Fitting a nanobody to dihydroneopterin aldolase

The site on this 7,8-dihydroneopterin aldolase from Hyphomicrobiales mixes two kinds of chemistry. Nonpolar side chains from helices and a C-terminal loop lie among arginines, glutamates and a lysine. A binder must cover the oily surface while accommodating charged groups that water already solvates well. All complexes described here are computer models, so every binding outcome is a prediction rather than a measurement.

Target sequence: MQLARWIRGASGARAMIDFPARALDLKTTRSRRVDKVVLKDLSIFARHGLFDAEAELGQRFFIDVEIGADLSVAEERDDADGTIDWADLVETVTKAFTERRYKLVEAAANAVAAAVFVKFRIAQRVRVEIRKPSAPIEAIFSHTAIIVERERPRF

Starting nanobody: QVQLVESGGGSVQAGGSLRLSCAASGQTLSDYRMGWFRQAPGKEREGVAALFDVYGAAYYADSVKGRFTVSLDNAKNTVYLQMNSLKPEDTALYYCAAAPIFADLDVRPEAFDYWGQGTQVTVSA

Here is the predicted structure of the unmutated complex.
């Protein structure tokens, strides 16, 4: 957000050619807030996993995505251009998770995070959690999970 | 070990187009995150584009977004950089680079393990 507005005042305070100011201004020119857009519990069938049986039979995964971004423009203008469309987010995550098979859920989570950053330019941070309730382990649990947290890549 | 060879550079007038190629041997590029970098004389190497996934996610520097497109031809084990609307400031030696796809999303030059020798692009006014 690069806005400094200055108005030429009638009174002749012309130190800089627009106006306040003041205020401007300045106290908000550097936003550090991190608002969040959240998708929880997206259920997707896929064939990820190390074992051949996982590739043959598949299983259901559950995905959470939490995106850190500054949503102040959307809040101020009541306008979708400053936020992330949930339908686009669902589509992006689903495509990234299913476009190829990964042996490791870590790799799938990394691919989902990359896709979010590519699709949504306002995204500054992404947390991806992938839950695998039917992991082929002889034990009792509700699920295993991988969580990755990423910052927006910079060259 | 992956070996990368860039080609397709040359001289072109401003507003023109070029397509760079980066052919790989030794390993299949579908398991690698690919990057394009460039270096003008007297300047540091800068990132141009990265392809995080063979089927999808491509990331561009702001200076080239909308003008450059990265793609992968899996059958030819070759990554391409299509450069349109070229400007004199795009003049540089262009490098292709690769890192394992399972690494984090780091696209700084330090994150890439394999590099080509570069191909020169010169854009005249």
């Amino acid at each position: 957000m690069q806005l400094a507005r200055w108005i030429r005042g009638a009174s002749g305070a012309r130190a800089m050619i627009d106006f306040p100011a003041r205020a401007l201004d300045l106290k908000t020119t550097r936003s550090r807030r991190v608002d969040k857009v959240v998708l929880k519990d997206l259920s997707i069938f896929a064939r990820h996993g190390l074992f051949d049986a996982e590739a043959e039979l598949g299983q259901r995964f559950f995905i959470d995505v939490e995106i850190g971004a500054d949503l102040s423009v959307a809040e101020e203008r009541d306008d979708a251009d400053g936020t992330i469309d949930w339908a686009d987010l669902v589509e992006t995550v689903t495509k990234a998770f299913t476009e190829r098979r990964y042996k490791l859920v870590e790799a799938a989570a990394n691919a989902v995070a990359a896709a979010v950053f590519v699709k949504f330019r306002i995204a500054q941070r992404v947390r991806v959690e992938i839950r695998k309730p039917s992991a082929p382990i002889e034990a009792i649990f509700s699920h295993t999970a991988i969580i990755v947290e990423r910052e927006r890549p910079r060259f | 070990q992956v070996q990368l060879v860039e080609s397709g550079g040359g001289s072109v007038q401003a507003g023109g187009s070029l397509r760079l190629s980066c052919a790989a041997s030794g390993q299949t590029l579908s398991d690698y995150r690919m990057g394009w970098f460039r270096q003008a004389p007297g300047k540091e190497r800068e990132g141009v584009a990265a392809l995080f996934d063979v089927y999808g996610a491509a990331y561009y520097a702001d200076s080239v977004k909308g003008r450059f497109t990265v793609s992968l031809d899996n059958a030819k084990n070759t990554v391409y950089l299509q450069m349109n609307s070229l400007k004199p400031e795009d003049t540089a030696l262009y490098y292709c680079a690769a890192a394992p796809i399972f690494a984090d999303l780091d696209v700084r030059p330090e994150a890439f393990d394999y590099w080509g020798q570069g191909t020169q692009v010169t854009v005249s006014a």

Residues are numbered sequentially along each chain, not by an antibody scheme. Every change is in the binder, and each variant is built on and compared with the running best, initially the starting nanobody.

1. The variant p.Ala50Gln/p.Ala57Ser is predicted to be strongly deleterious. These CDR2 alanines originally rest against target Phe155 and Val118, respectively. The variant yields no reliable docked arrangement, so its contacts are unknown. Polar groups may suit these nonpolar neighbours poorly, but neither change is tested alone.

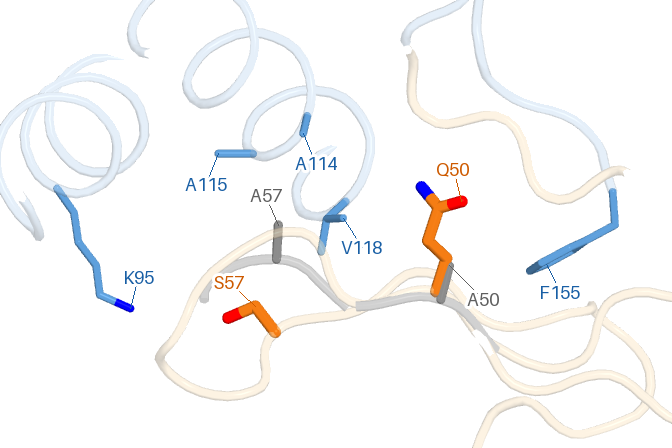
Overlay of p.Ala50Gln/p.Ala57Ser near target Val118 and Phe155, with old side chains gray, new ones orange and target residues blue. Each close-up shows one of several predicted models, with close polar atoms joined by dashes; only those that persist from model to model count as bonds in the text.

2. The single change p.Tyr59Leu is expected to enhance affinity greatly. In CDR2, the tyrosine touches target Val118, Arg152, Pro153 and Phe155, and hydrogen-bonds to Arg152 and the Pro153 backbone. Leucine keeps only the nonpolar contacts with Val118 and Pro153. A compact hydrocarbon may fit better here, and the hydrogen bonds may not repay the cost of stripping water from their partners. This variant becomes the running best.

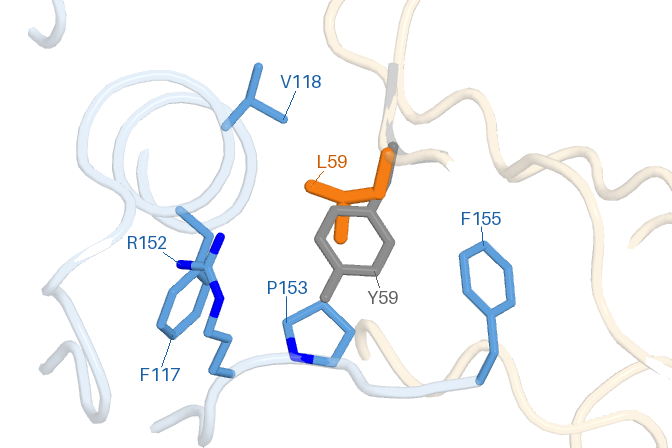
Overlay of p.Tyr59Leu beside target Val118, Arg152, Pro153 and Phe155.

3. With p.Ala50Ser/p.Leu59Glu/p.Leu105Arg, the design scores far below the running best. Binder Leu105, in CDR3, had nestled among target Asn110, Ala113, Ala114, Phe117, Arg150 and Pro153, while the other two residues covered target Phe155, Val118 and Pro153. No convincing complex emerges. Burying new charges, particularly an arginine next to target Arg150, is a plausible cause.

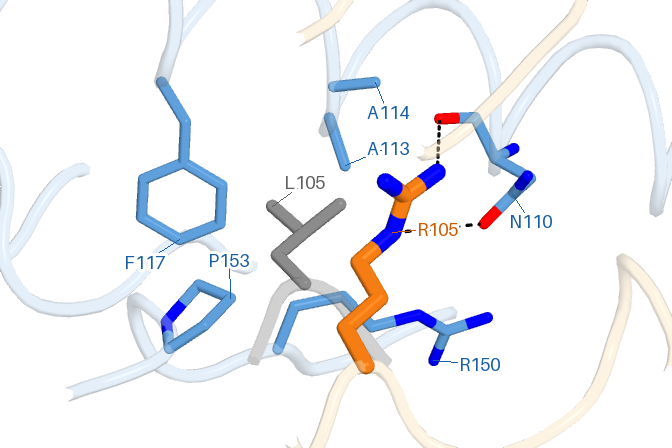
The change p.Leu105Arg amid target Asn110, Ala114, Phe117 and Arg150.

4. The pair p.Ser30Tyr/p.Val107Ile outperforms the running best in silico. In CDR1, Tyr30 retains serine's backbone hydrogen bond to target Arg100 and now also lies against that residue. In CDR3, Ile107 meets target Pro153, Arg154 and Phe155, as valine did. Either larger side chain could bury more surface, and both are carried forward.

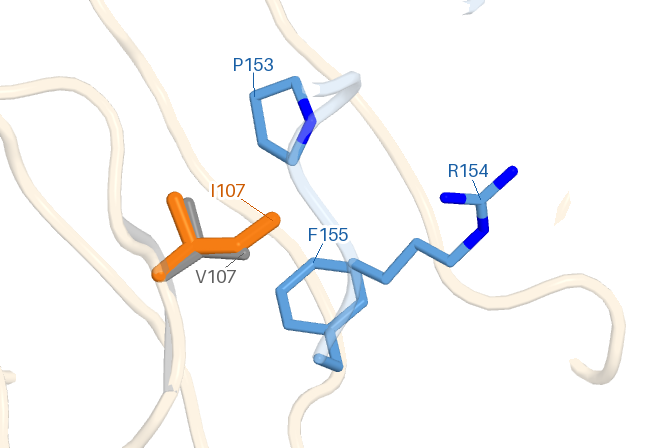
Overlay of p.Val107Ile against target Pro153, Arg154 and Phe155.

5. The reversion p.Leu59Tyr is predicted to weaken binding sharply. Tyrosine recovers its hydrogen bonds to target Arg152 and Pro153 but lacks leucine's contact with Val118, and binder Tyr55 loses a hydrogen bond to the target Glu99 backbone. The preference for leucine thus holds in a second background: extra hydrogen bonds need not mean a better fit.

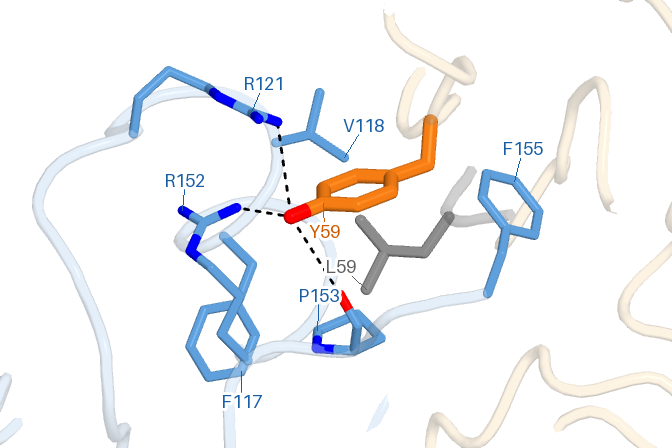
The change p.Leu59Tyr near target Val118, Arg152, Pro153 and Phe155.

6. The combination p.Phe102Met/p.Ile107Gln is expected to reduce affinity. In CDR3, Met102 keeps phenylalanine's contact with target Ala107, adds Leu104 and Glu106, and forms a backbone hydrogen bond to Arg150. Binder Gln107, however, retains only target Phe155, releasing Pro153 and Arg154. Poorer coverage of this loop by a polar side chain may outweigh the new contacts.

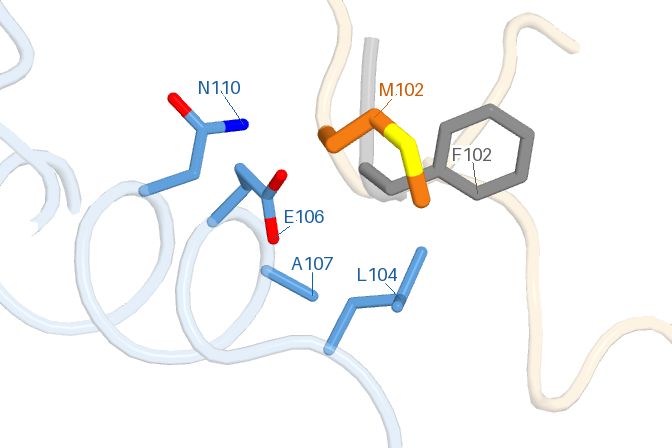
The change p.Phe102Met beside target Leu104, Glu106 and Ala107.

7. In silico, p.Tyr55Asn/p.Ala58Met/p.Leu105Gly underperforms by a wide margin. Beforehand, binder Tyr55 in CDR2 leans on target Glu99, and binder Ala58 only grazes Val118. The variant cannot be placed with confidence. Glycine would vacate the patch that binder Leu105 fills and loosen CDR3, though the other changes may contribute.

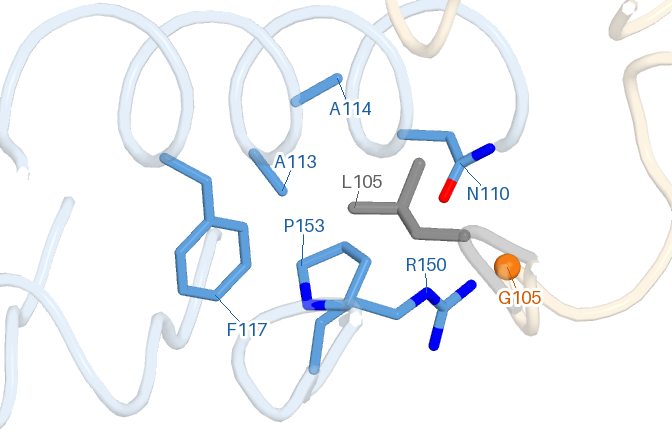
Overlay of p.Leu105Gly among target Asn110, Ala113, Ala114 and Phe117.

8. The variant p.Tyr30Ala/p.Phe52Ile/p.Tyr55Leu scores well below the running best. Binder Ala30 all but leaves target Arg100, losing the backbone hydrogen bond. In CDR2, Ile52 keeps target Ala114 and Val118 but misses Pro153, which phenylalanine reached. Binder Leu55 trades the hydrogen bond to target Glu99 for contact with Lys95, while still touching Glu99. Shrinking these aromatic residues together probably leaves too much surface uncovered.

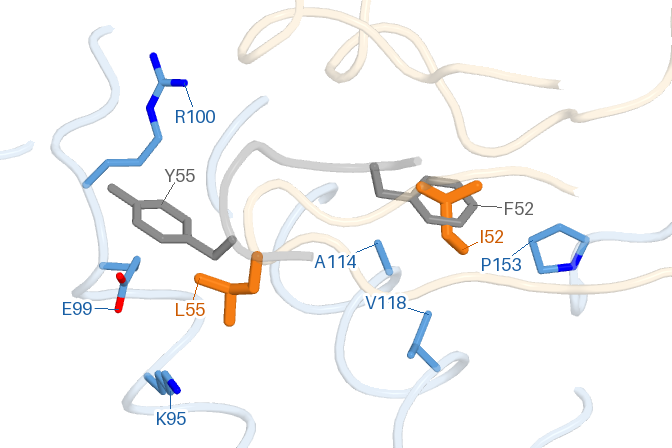
The changes p.Phe52Ile/p.Tyr55Leu with target Lys95, Glu99, Ala114, Val118 and Pro153.

9. Together, p.Tyr55Leu/p.Leu105Ile/p.Pro109Leu are predicted to be beneficial. Binder Leu55 again meets target Lys95 and Glu99, presumably along their hydrocarbon stems. Binder Ile105 keeps leucine's partners, and position 109 has no lasting target contact before or after. Nearby, binder Ile101 gains target Ala107, while binder Phe102 gains target Leu104 and a backbone hydrogen bond to Asn110, suggesting that CDR3 settles more closely. No single change can be credited, and all three enter the running best.

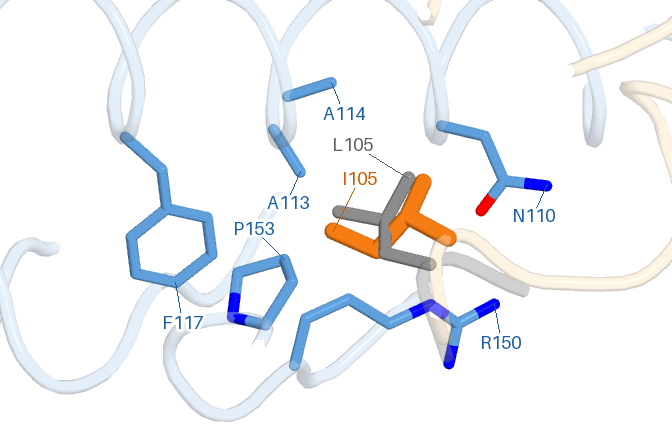
The change p.Leu105Ile amid target Ala113, Ala114, Phe117 and Pro153.

10. A large loss of predicted affinity follows p.Leu55Arg/p.Leu59Tyr/p.Asp104Ser. Binder Arg55 forms a salt bridge with target Glu99 but leaves Lys95, while Ser104 in CDR3 gives up aspartate's salt bridge with target Arg150. Binder Tyr59 again has its hydrogen bonds but misses target Val118. That reversion is costly alone, so the result says little about either salt bridge.

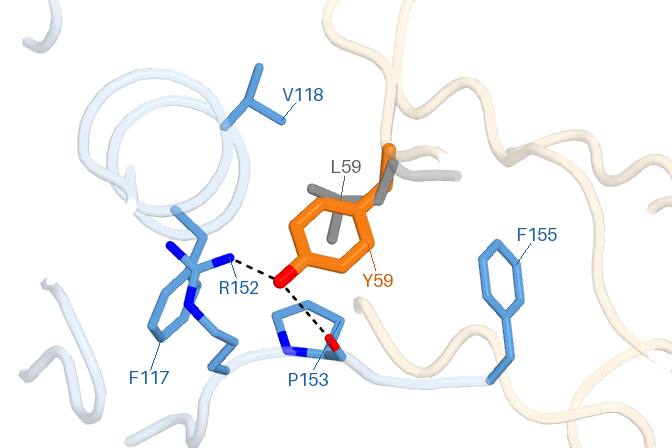
The change p.Leu59Tyr alongside target Val118, Arg152 and Pro153.

11. The pair p.Phe102Leu/p.Asp104Gly is predicted to be neutral, and the running best stays. Binder Leu102 preserves the contacts with target Leu104, Ala107 and Asn110 and adds Glu106. Binder Gly104 forfeits the salt bridge with target Arg150. Apparently neither the ring nor the ion pair is essential, although a gain from one change could mask a loss from the other.

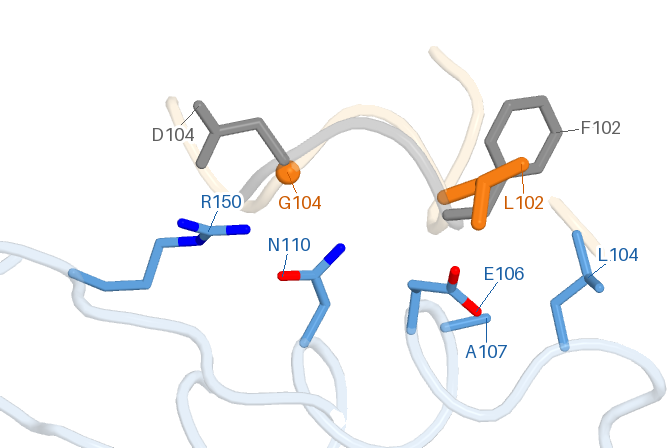
The changes p.Phe102Leu/p.Asp104Gly near target Leu104, Glu106, Ala107 and Arg150.

12. Binding is predicted to weaken greatly with p.Tyr30Ser/p.Leu55Phe/p.Ile107Leu. Binder Ser30 keeps the backbone hydrogen bond to target Arg100 but no longer lies against it. Binder Phe55 exchanges target Lys95 for Arg100, and binder Leu107 loses Arg154. Binder Phe52 and Ile101 also shed contacts, suggesting that altered side-chain shapes unsettle the wider interface.

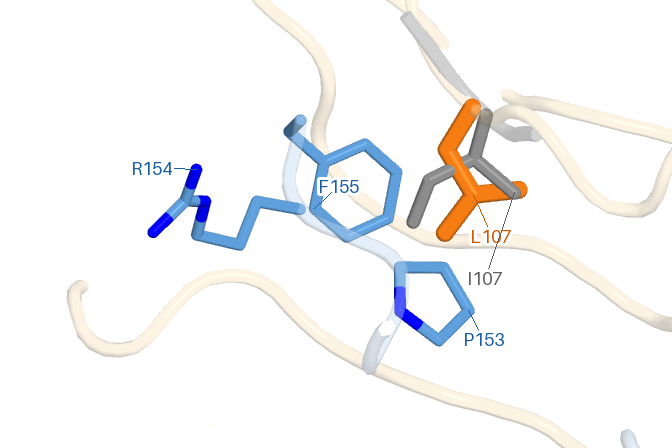
The change p.Ile107Leu against target Pro153, Arg154 and Phe155.

13. The variant p.Phe102Tyr/p.Ile105Val/p.Ile107Leu scores far below the running best. Binder Tyr102 loses target Leu104, the shorter Val105 no longer reaches target Ala113, Phe117 or Arg150, and binder Leu107 again misses Arg154. Each change looks conservative, yet together they thin the CDR3 contacts, which likely explains the drop.

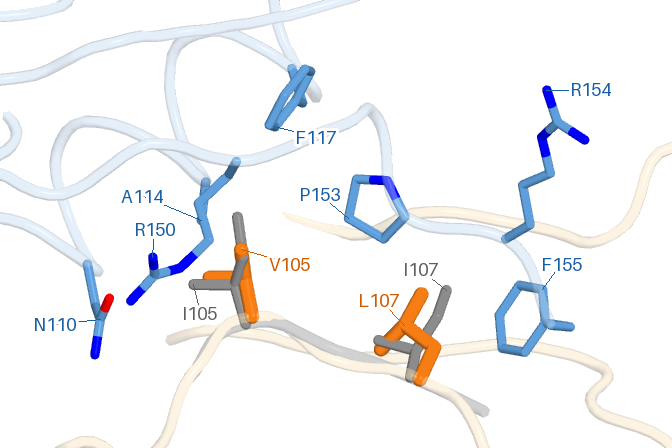
The changes p.Ile105Val/p.Ile107Leu with target Phe117, Arg150, Pro153 and Arg154.

14. The CDR3 changes p.Ile101Phe/p.Phe102Tyr/p.Ile105Leu are expected to reduce affinity. Binder Phe101 shifts from target Tyr102 and Ala107 to Asn110 and Ala111. Binder Tyr102 loses target Leu104 and its backbone bond to Asn110, and binder Asp104 loses its salt bridge. Since binder Leu105 keeps isoleucine's partners, the bulkier residues may be displacing the loop.

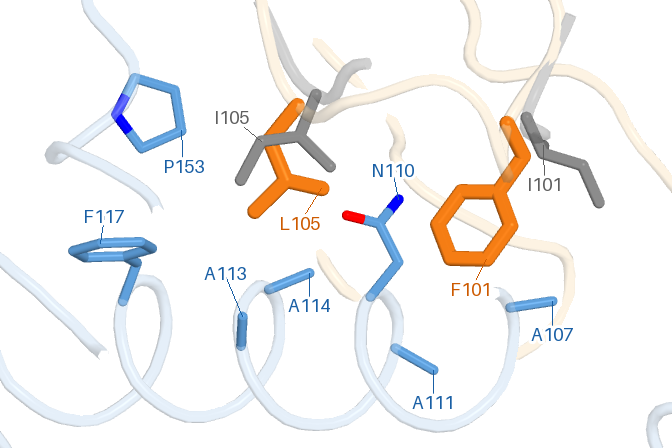
Overlay of p.Ile101Phe/p.Ile105Leu near target Ala107, Asn110, Ala111 and Phe117.

15. The pair p.Leu55Phe/p.Arg108Tyr is predicted to be highly deleterious. Binder Phe55 keeps target Glu99 but loses Lys95, and position 108 in CDR3 only brushes the target with either residue. Elsewhere, binder Ile101 leaves target Tyr102 and Ala107, and framework Ala61 leaves target Phe155. The local differences alone do not account for so large a drop.

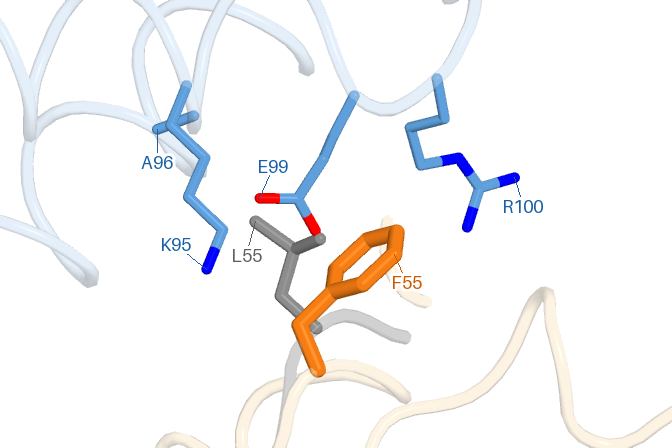
The change p.Leu55Phe beside target Lys95, Glu99 and Arg100.

The best design overall is variant 9, which carries p.Ser30Tyr/p.Tyr55Leu/p.Tyr59Leu/p.Leu105Ile/p.Val107Ile/p.Pro109Leu. It scores far above the starting nanobody, and its interface is modelled with confidence.

Final sequence: QVQLVESGGGSVQAGGSLRLSCAASGQTLYDYRMGWFRQAPGKEREGVAALFDVLGAALYADSVKGRFTVSLDNAKNTVYLQMNSLKPEDTALYYCAAAPIFADIDIRLEAFDYWGQGTQVTVSA

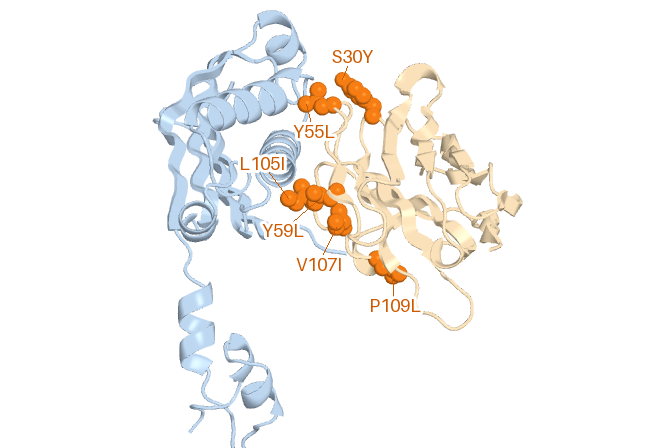
The final complex, with the target pale blue, the binder pale orange and the side chains that differ from the start as orange spheres.

For this target, the predictions favor closely fitting nonpolar side chains. The clearest preference is leucine over tyrosine at binder position 59, against target Val118 and Pro153. The remaining preferences are less certain because they come from combined changes. Binder position 105 suits isoleucine or leucine, large enough to reach target Phe117, and position 107 suits isoleucine along target Pro153 to Phe155. Binder Phe52 and the small Ala50 and Ala57 complete this nonpolar core.

At the edges, the models favor binder Tyr30 beside target Arg100, binder Leu55 across target Lys95 and Glu99, and binder Ile101 with phenylalanine or leucine at 102 over target Ala107. Binder Asp31 pairs with target Arg100 but is never varied, while the salt bridge from binder Asp104 appears dispensable. The predictions argue against putting polar or charged groups in the core, shortening residue 105, and giving up a snug fit for additional hydrogen bonds.